Biochemist: A tyrosine on a strand of the target offers its backbone to a partner, beside a patch of greasy side chains. The protein is an HK97 gp10 family phage protein from Anaerovibrio.

Target: MAKQKFLDNTTLKLISEKVSEKTKEALKESAELLVNEAKSRCPVDSGRLRDSIHAVKRKGGVKYQVVADAKDDQGRYYGRIVEYSPKINRPFMYPAMDSLREQIKDKLINAVRDGLKR

Starting minibinder: MSRRRRAEREIERLAEEAERRLEEIAEEAGGDPEATERAIERDIDGELGRILVALAEAIARVYLEVVFPP

A model of the two together, with the target as the first chain:
Amino acid sequence: MAKQKFLDNTTLKLISEKVSEKTKEALKESAELLVNEAKSRCPVDSGRLRDSIHAVKRKGGVKYQVVADAKDDQGRYYGRIVEYSPKINRPFMYPAMDSLREQIKDKLINAVRDGLKR
Amino acid sequence: MSRRRRAEREIERLAEEAERRLEEIAEEAGGDPEATERAIERDIDGELGRILVALAEAIARVYLEVVFPP
Repeated sequence: MAKQKFLDNTTLKLISEKVSEKTKEALKESAELLVNEAKSRCPVDSGRLRDSIHAVKRKGGVKYQVVADAKDDQGRYYGRIVEYSPKINRPFMYPAMDSLREQIKDKLINAVRDGLKR
Repeated sequence: MSRRRRAEREIERLAEEAERRLEEIAEEAGGDPEATERAIERDIDGELGRILVALAEAIARVYLEVVFPP
């Protein structure tokens, strides 16, 4: 009695695709949470820096970058200065990530579990 | 090799490990699609689940990042 080494490749492919799509969805949602949290922590001035905070999809959705790319009137990026200046002392991006770290991990764990379920 | 590159390689290894576990489960179920799906659901709390949780944690750490343009 030969054990058939064959799961329908379509079935394995569908499970893998479902896990992948659920993971991409969760990562996108996590990036959006991070954008919103970073905006809520961002120093309010003209609103230029806060409004510049956005998510950039990379690698077809398996990676996201949250970017603060406001420029001053001379065309220079200044978000890094605001984040790291001890004189301003208003970091906003990394504290947002730290506050969401566990929630983001849980979202991704749940996404892969959901992808495994029928 | 940089810390980020090592982390990306670890994600690849975990993904490959998950694929191998899925193949293993399918072989044990004799290729029957319904039996395979039930076995996968049961393995959510077993080895497959552990691999995918590790993968999800690594993805969260490496593939969501903060960027400040220079």

How do they meet?

Structural biologist: Every structure and effect here is computed by a prediction model, with no binding measured. The binder's second helix lies along the target's C-terminal helix, then a short binder strand pairs with the target strand carrying that tyrosine, Y64.

Biochemist: What does E41→D + V67→A + F68→A do to the binder?

Structural biologist: E41 grazes the target's tail, V67 pairs with its strand, and F68 nestles among target R80, Y84, M93 and their neighbours. The combination is predicted to be very harmful, leaving no reliable placement for the binder. Lost hydrophobic contact may contribute, but no single mutation can be blamed.

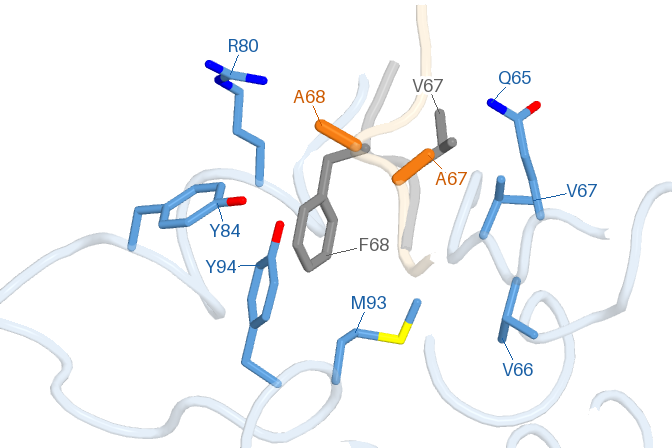
Binder F68→A and V67→A near target Q65, R80, Y84 and M93, with old side chains gray, new ones orange and target residues blue. In every panel, a dashed line is a polar contact in that particular model; the text follows the consensus of the predictions, so the two can differ.

Biochemist: And L52→V?

Structural biologist: L52, in the second helix, touches target V112 and L116. This mutation is predicted to be helpful, and the design becomes the reference. Valine keeps only V112, while binder E41 gains target K117. Perhaps the shorter side chain lets the helices settle together.

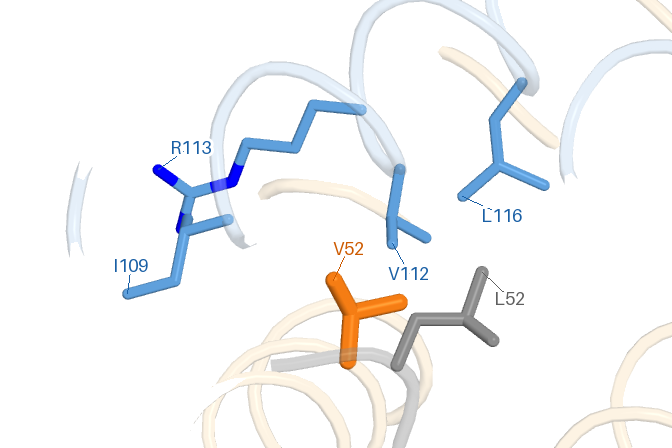
Binder L52→V beside target I109, V112 and L116.

Biochemist: What about V66→L on the binder's strand?

Structural biologist: V66 rests against target M93 and Y94. Leucine is predicted to be harmless, with no clear gain, so the reference stands. It reaches target V66 and M97 too, but binder L64 gives up target L34, Y64 and M97 while gaining L27. The two leucines may share limited space.

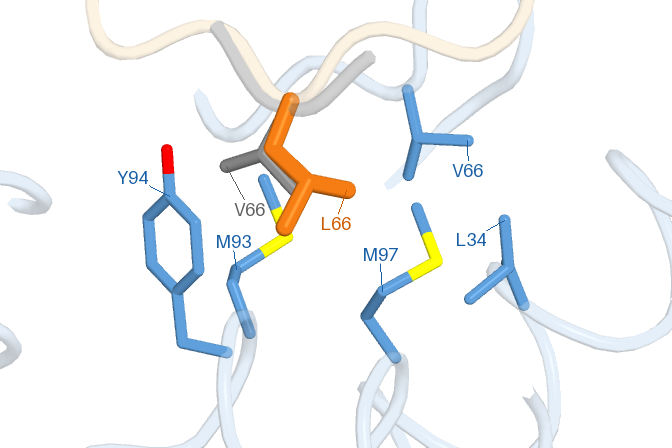
Binder V66→L near target V66, M93, Y94 and M97.

Biochemist: How does E41→Y fare?

Structural biologist: In the reference, E41 touches target K117 and hydrogen-bonds to the backbone of R118. The swap is predicted to be harmful, and is dropped. Tyrosine keeps K117, but the hydrogen bond passes to binder E37. An acid plausibly suits this positively charged tail better.

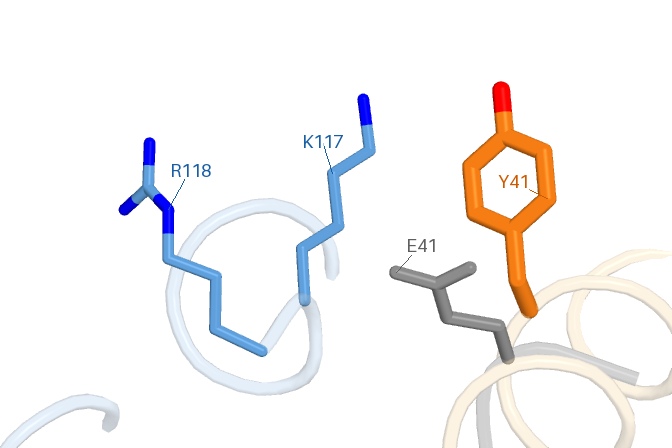
Binder E41→Y beside target K117 and R118.

Biochemist: Take A26→Y + E41→Q + A56→I.

Structural biologist: A26, in the first helix, touches target L12, E41 holds the tail, and A56 faces target L108 and I109. Together they are predicted to be very harmful. Y26 meets target L7 and D8, Q41 bonds to the L116 backbone, and I56 adds V112. Yet binder L48, I59 and F68 each lose a contact, so the added bulk may wedge the proteins apart.

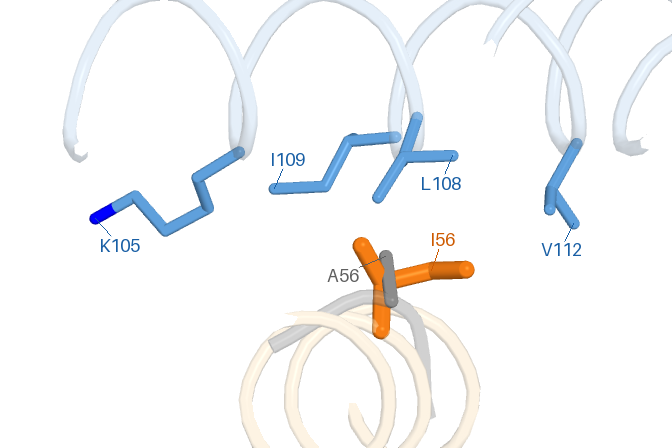
Binder A56→I facing target L108, I109 and V112.

Biochemist: What happens with I59→M?

Structural biologist: I59, late in the second helix, touches target T23 and L108. Methionine is predicted to be harmless, but is not adopted. It keeps only T23, while binder Y63 trades target K63 for L27 and V62. The gains and losses seem to cancel.

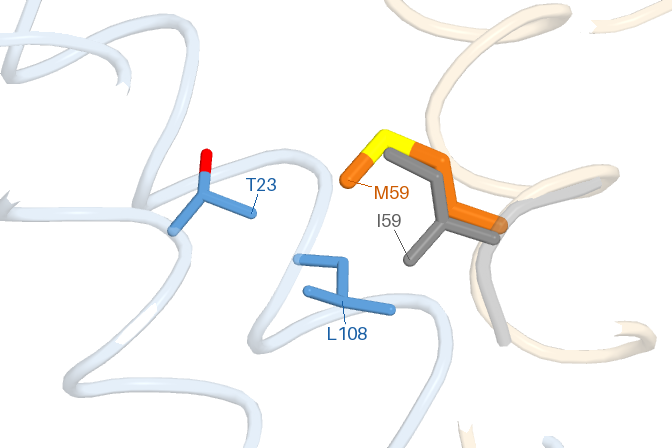
Binder I59→M near target T23 and L108.

Biochemist: And P69→Y, in the binder's closing loop?

Structural biologist: P69 lies against target V67, D69 and Y77. The predicted effect is neutral, and proline stays. Tyrosine retains only Y77, and binder E41 loses its hydrogen bond to the tail, so those lost contacts appear dispensable here.

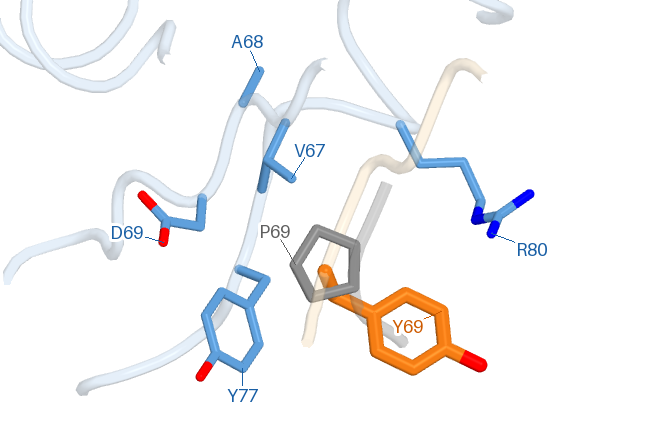
Binder P69→Y near target V67, D69 and Y77.

Biochemist: Next door, what does F68→I do?

Structural biologist: F68 contacts target A68, G79, R80, E83, Y84, F92 and M93. Isoleucine is predicted to be harmless, leaving the reference in place. It retains G79, R80, E83, M93 and a backbone hydrogen bond to R80, while binder V66 and P70 gain contacts. A sizeable hydrophobic group apparently suffices without a ring.

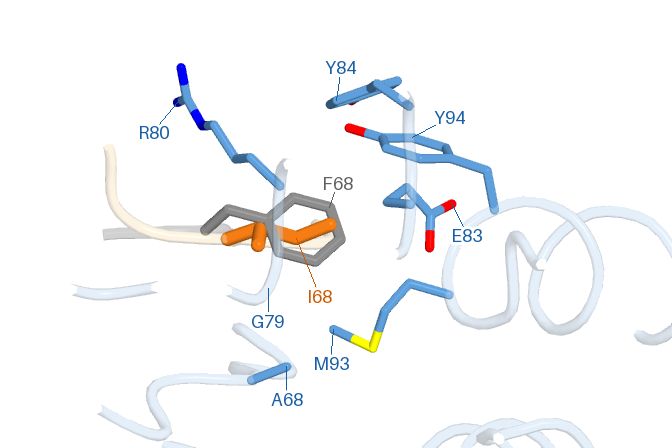
Binder F68→I among target G79, R80, E83, Y84 and M93.

Biochemist: Consider E27→Y + P33→Q + L64→Y.

Structural biologist: Binder E27 has no lasting contact and P33 only brushes target T11. L64, starting the strand, sits among target S30, A31, L34, Y64, M97 and I104. This design is predicted to be harmful. Y27 and Q33 make no stable contact. The binder's new Y64 bonds to the backbone of target L27 but misses L34 and M97. It may fit poorly, though the other mutations could matter too.

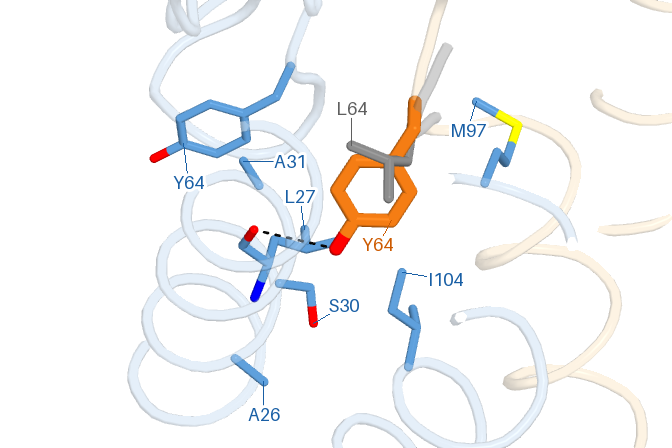
Binder L64→Y among target L27, S30, A31, M97 and I104.

Biochemist: What of A56→L + I59→L + Y63→K?

Structural biologist: A56 and I59 flank target L108, while Y63 leans on target K63 and pairs with the Y64 backbone. The set is predicted to be severely harmful. L56 only skims the target, L59 loses steady contact, and the lysine keeps just the backbone pairing. Crowding at 56 or repulsion from target K63 could each contribute.

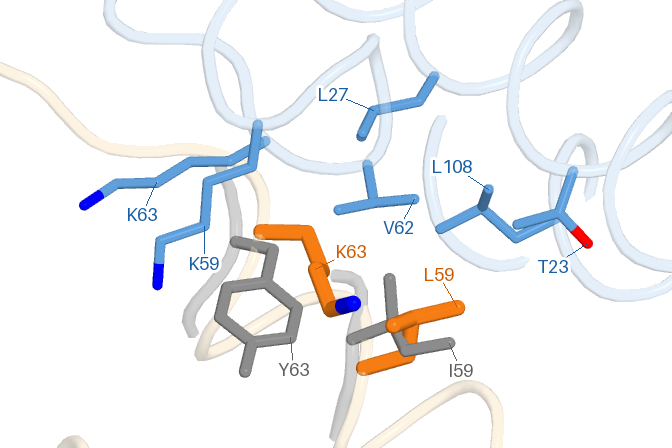
Binder Y63→K and I59→L near target T23, K63 and L108.

Biochemist: How about L64→I + E65→D + P69→F?

Structural biologist: L64 fills its pocket, E65 forms a salt bridge with target K63 and a hydrogen bond with Q65, and P69 meets target V67, D69 and Y77. The combination is predicted to be harmful. I64 touches target L27, M97 and I104 but leaves S30, A31, L34 and Y64. D65 keeps only its backbone bonds, probably for lack of reach, and F69 grazes target R80. Their effects cannot be separated.

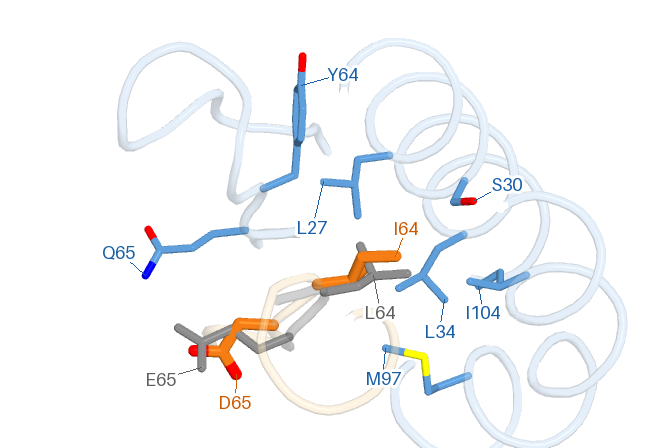
Binder L64→I and E65→D near target L27, Y64, Q65 and M97.

Biochemist: And E57→Q?

Structural biologist: E57, in the second helix, lies against target K105. Removing its charge is predicted to be harmful, so glutamate stays. Glutamine still touches the lysine, suggesting that the attraction between opposite charges matters. Binder E41 also loses its hydrogen bond to the tail.

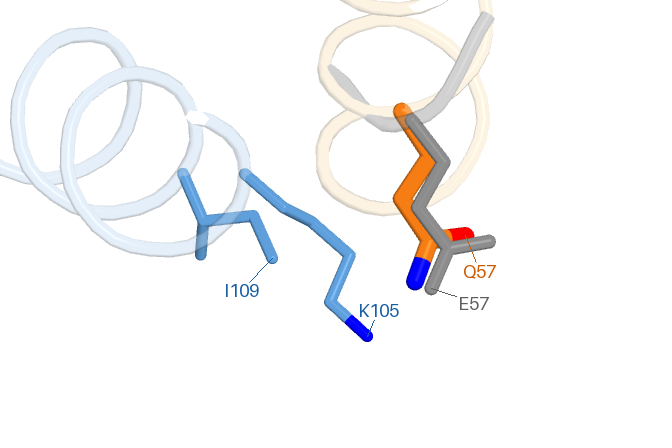
Binder E57→Q beside target K105 and I109.

Biochemist: What does L64→K do?

Structural biologist: L64 is surrounded largely by nonpolar target residues, including A31, L34, M97 and I104. Lysine is predicted to be very harmful, and no trustworthy binding arrangement emerges. Burying a charge there probably costs too much, since nothing replaces the water it sheds.

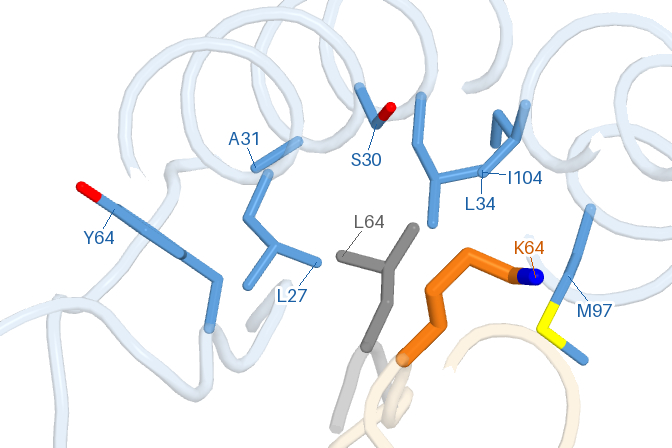
Binder L64→K among target A31, L34, M97 and I104.

Biochemist: And Y63→F, which removes a hydroxyl?

Structural biologist: Y63 ends the second helix, touching target K63 and pairing with the Y64 backbone. This too is predicted to be harmful. Phenylalanine keeps both interactions. Binder E41 loses its hydrogen bond, but that also happens with the neutral P69→Y, so the contacts leave this result unexplained.

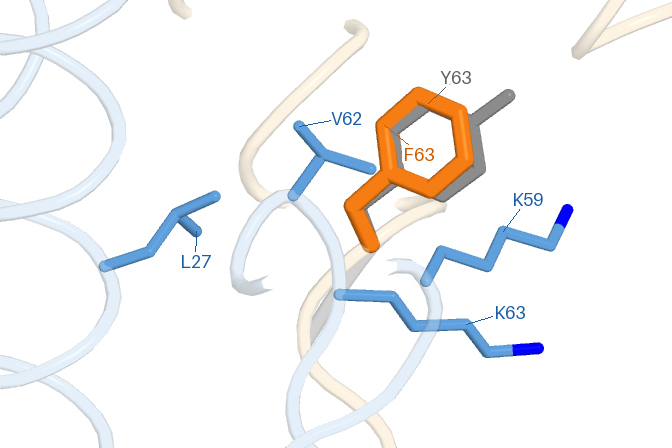
Binder Y63→F near target L27, V62 and K63.

Biochemist: What about I11→L?

Structural biologist: I11, in the first helix, makes no sustained contact with the target. Leucine is predicted to be helpful, and joins V52 in a new reference. It stays off the target too, but binder Y63 gains target L27 and V62, while binder L64 loses target Y64. The effect looks indirect, perhaps through how the binder's helices fit together.

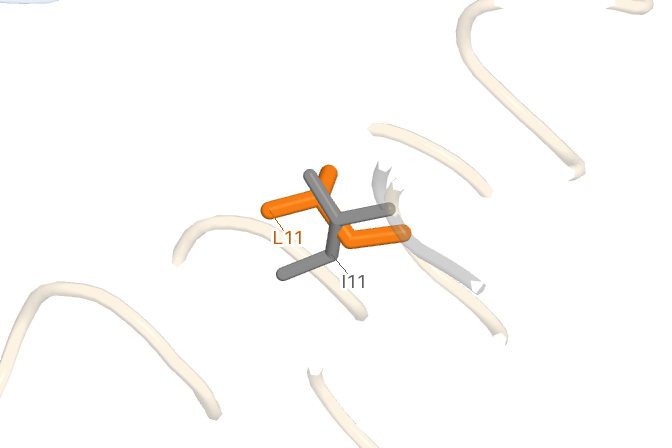
Binder I11→L, with no target residue near enough to draw.

Biochemist: How does A26→N + A56→I + L64→A fare?

Structural biologist: A26 now lacks a steady partner, A56 faces target L108 and I109, and L64 occupies its pocket. The design is predicted to be very harmful. N26 reaches target L12 and I56 keeps its neighbours, but A64 scarcely meets the pocket, and binder E37, I44 and V53 lose contacts. An underfilled pocket and a crowded helix are both plausible causes.

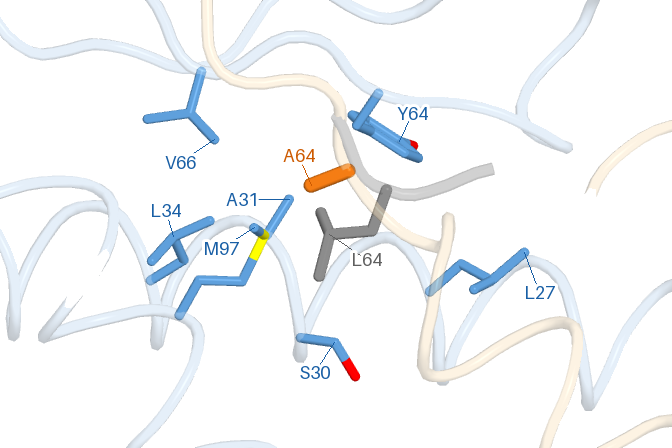
Binder L64→A near target A31, L34, Y64 and M97.

Biochemist: And I59→M + V66→L + P70→Q?

Structural biologist: I59 touches target T23, L27 and L108, V66 touches M93 and Y94, and the terminal P70 brushes Y77. The trio is predicted to be helpful, and becomes the reference. M59 meets target T23 and V112, L66 adds M97, and Q70 reaches R80. Binder E23 also hydrogen-bonds to the backbone of target F6 and L7, though binder Y63, L64 and F68 each lose an interaction. I59→M and V66→L are each neutral on the earlier reference, so the gain may come from Q70, the combination or the L11 background.

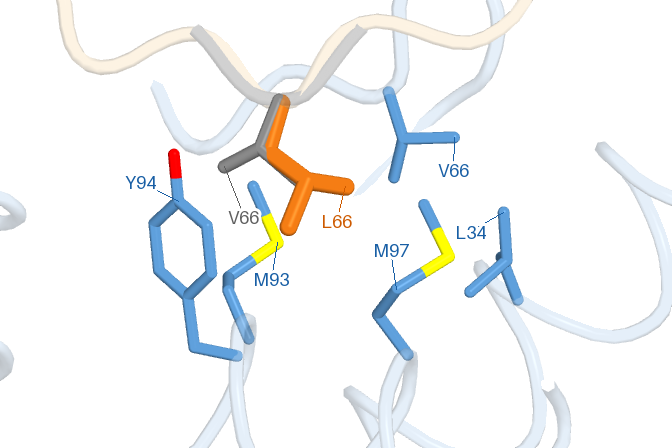
Binder V66→L near target M93, Y94 and M97.

Biochemist: What does A60→L do?

Structural biologist: A60, in the second helix, lightly touches target I104 and L108. Leucine is predicted to be harmless, and is not carried forward. It lies against I104 and K105, while binder E37 gains a salt bridge to target R118 and L64 gains target L34. There seems to be room, but the added contacts bring no clear benefit.

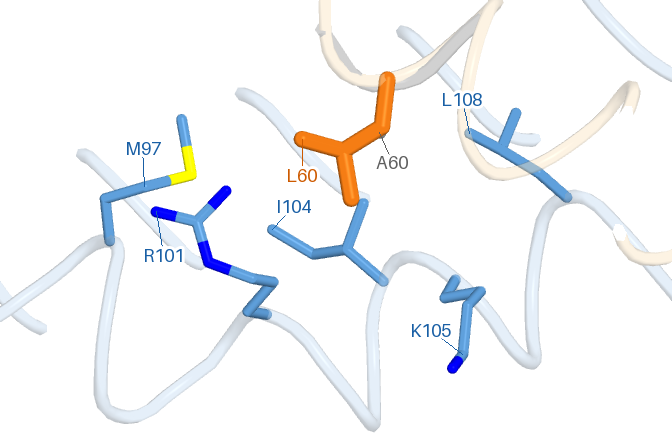
Binder A60→L near target I104, K105 and L108.

Biochemist: Which design is best overall?

Structural biologist: The one carrying I11→L + L52→V + I59→M + V66→L + P70→Q. It is predicted to be far better than the start, with a confidently modelled interface.

Final sequence: MSRRRRAERELERLAEEAERRLEEIAEEAGGDPEATERAIERDIDGELGRIVVALAEAMARVYLELVFPQ

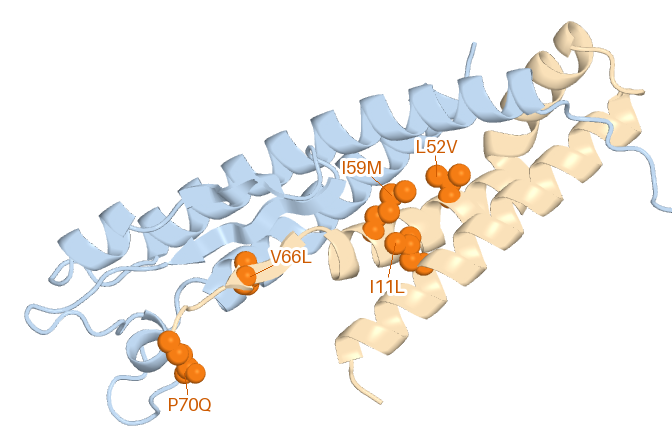
The final complex, with the target pale blue, the binder pale orange and side chains that differ from the start as orange spheres.

Biochemist: So what does this target want?

Structural biologist: The predictions favor a binder strand paired with target Y64, V66 and A68, anchored by leucine at binder position 64. Valine or leucine at 66 and phenylalanine or isoleucine at 68 suit the hydrophobic surface around target M93. Along the target's C-terminal helix, they favor compact nonpolar residues, valine at binder 52 and alanine at 56. Glutamates at binder 41, 57 and 65 suit target R118, K105 and K63, with the evidence for 65 less direct. They also prefer tyrosine at binder 63 and leucine at 11, for less obvious reasons.

They argue against lysine at binder 64, tyrosine at 41 and losing the charge at 57. Enlarging 56, other replacements at 64 and trimming 67 and 68 to alanine also look risky, though those mutations appear only alongside others.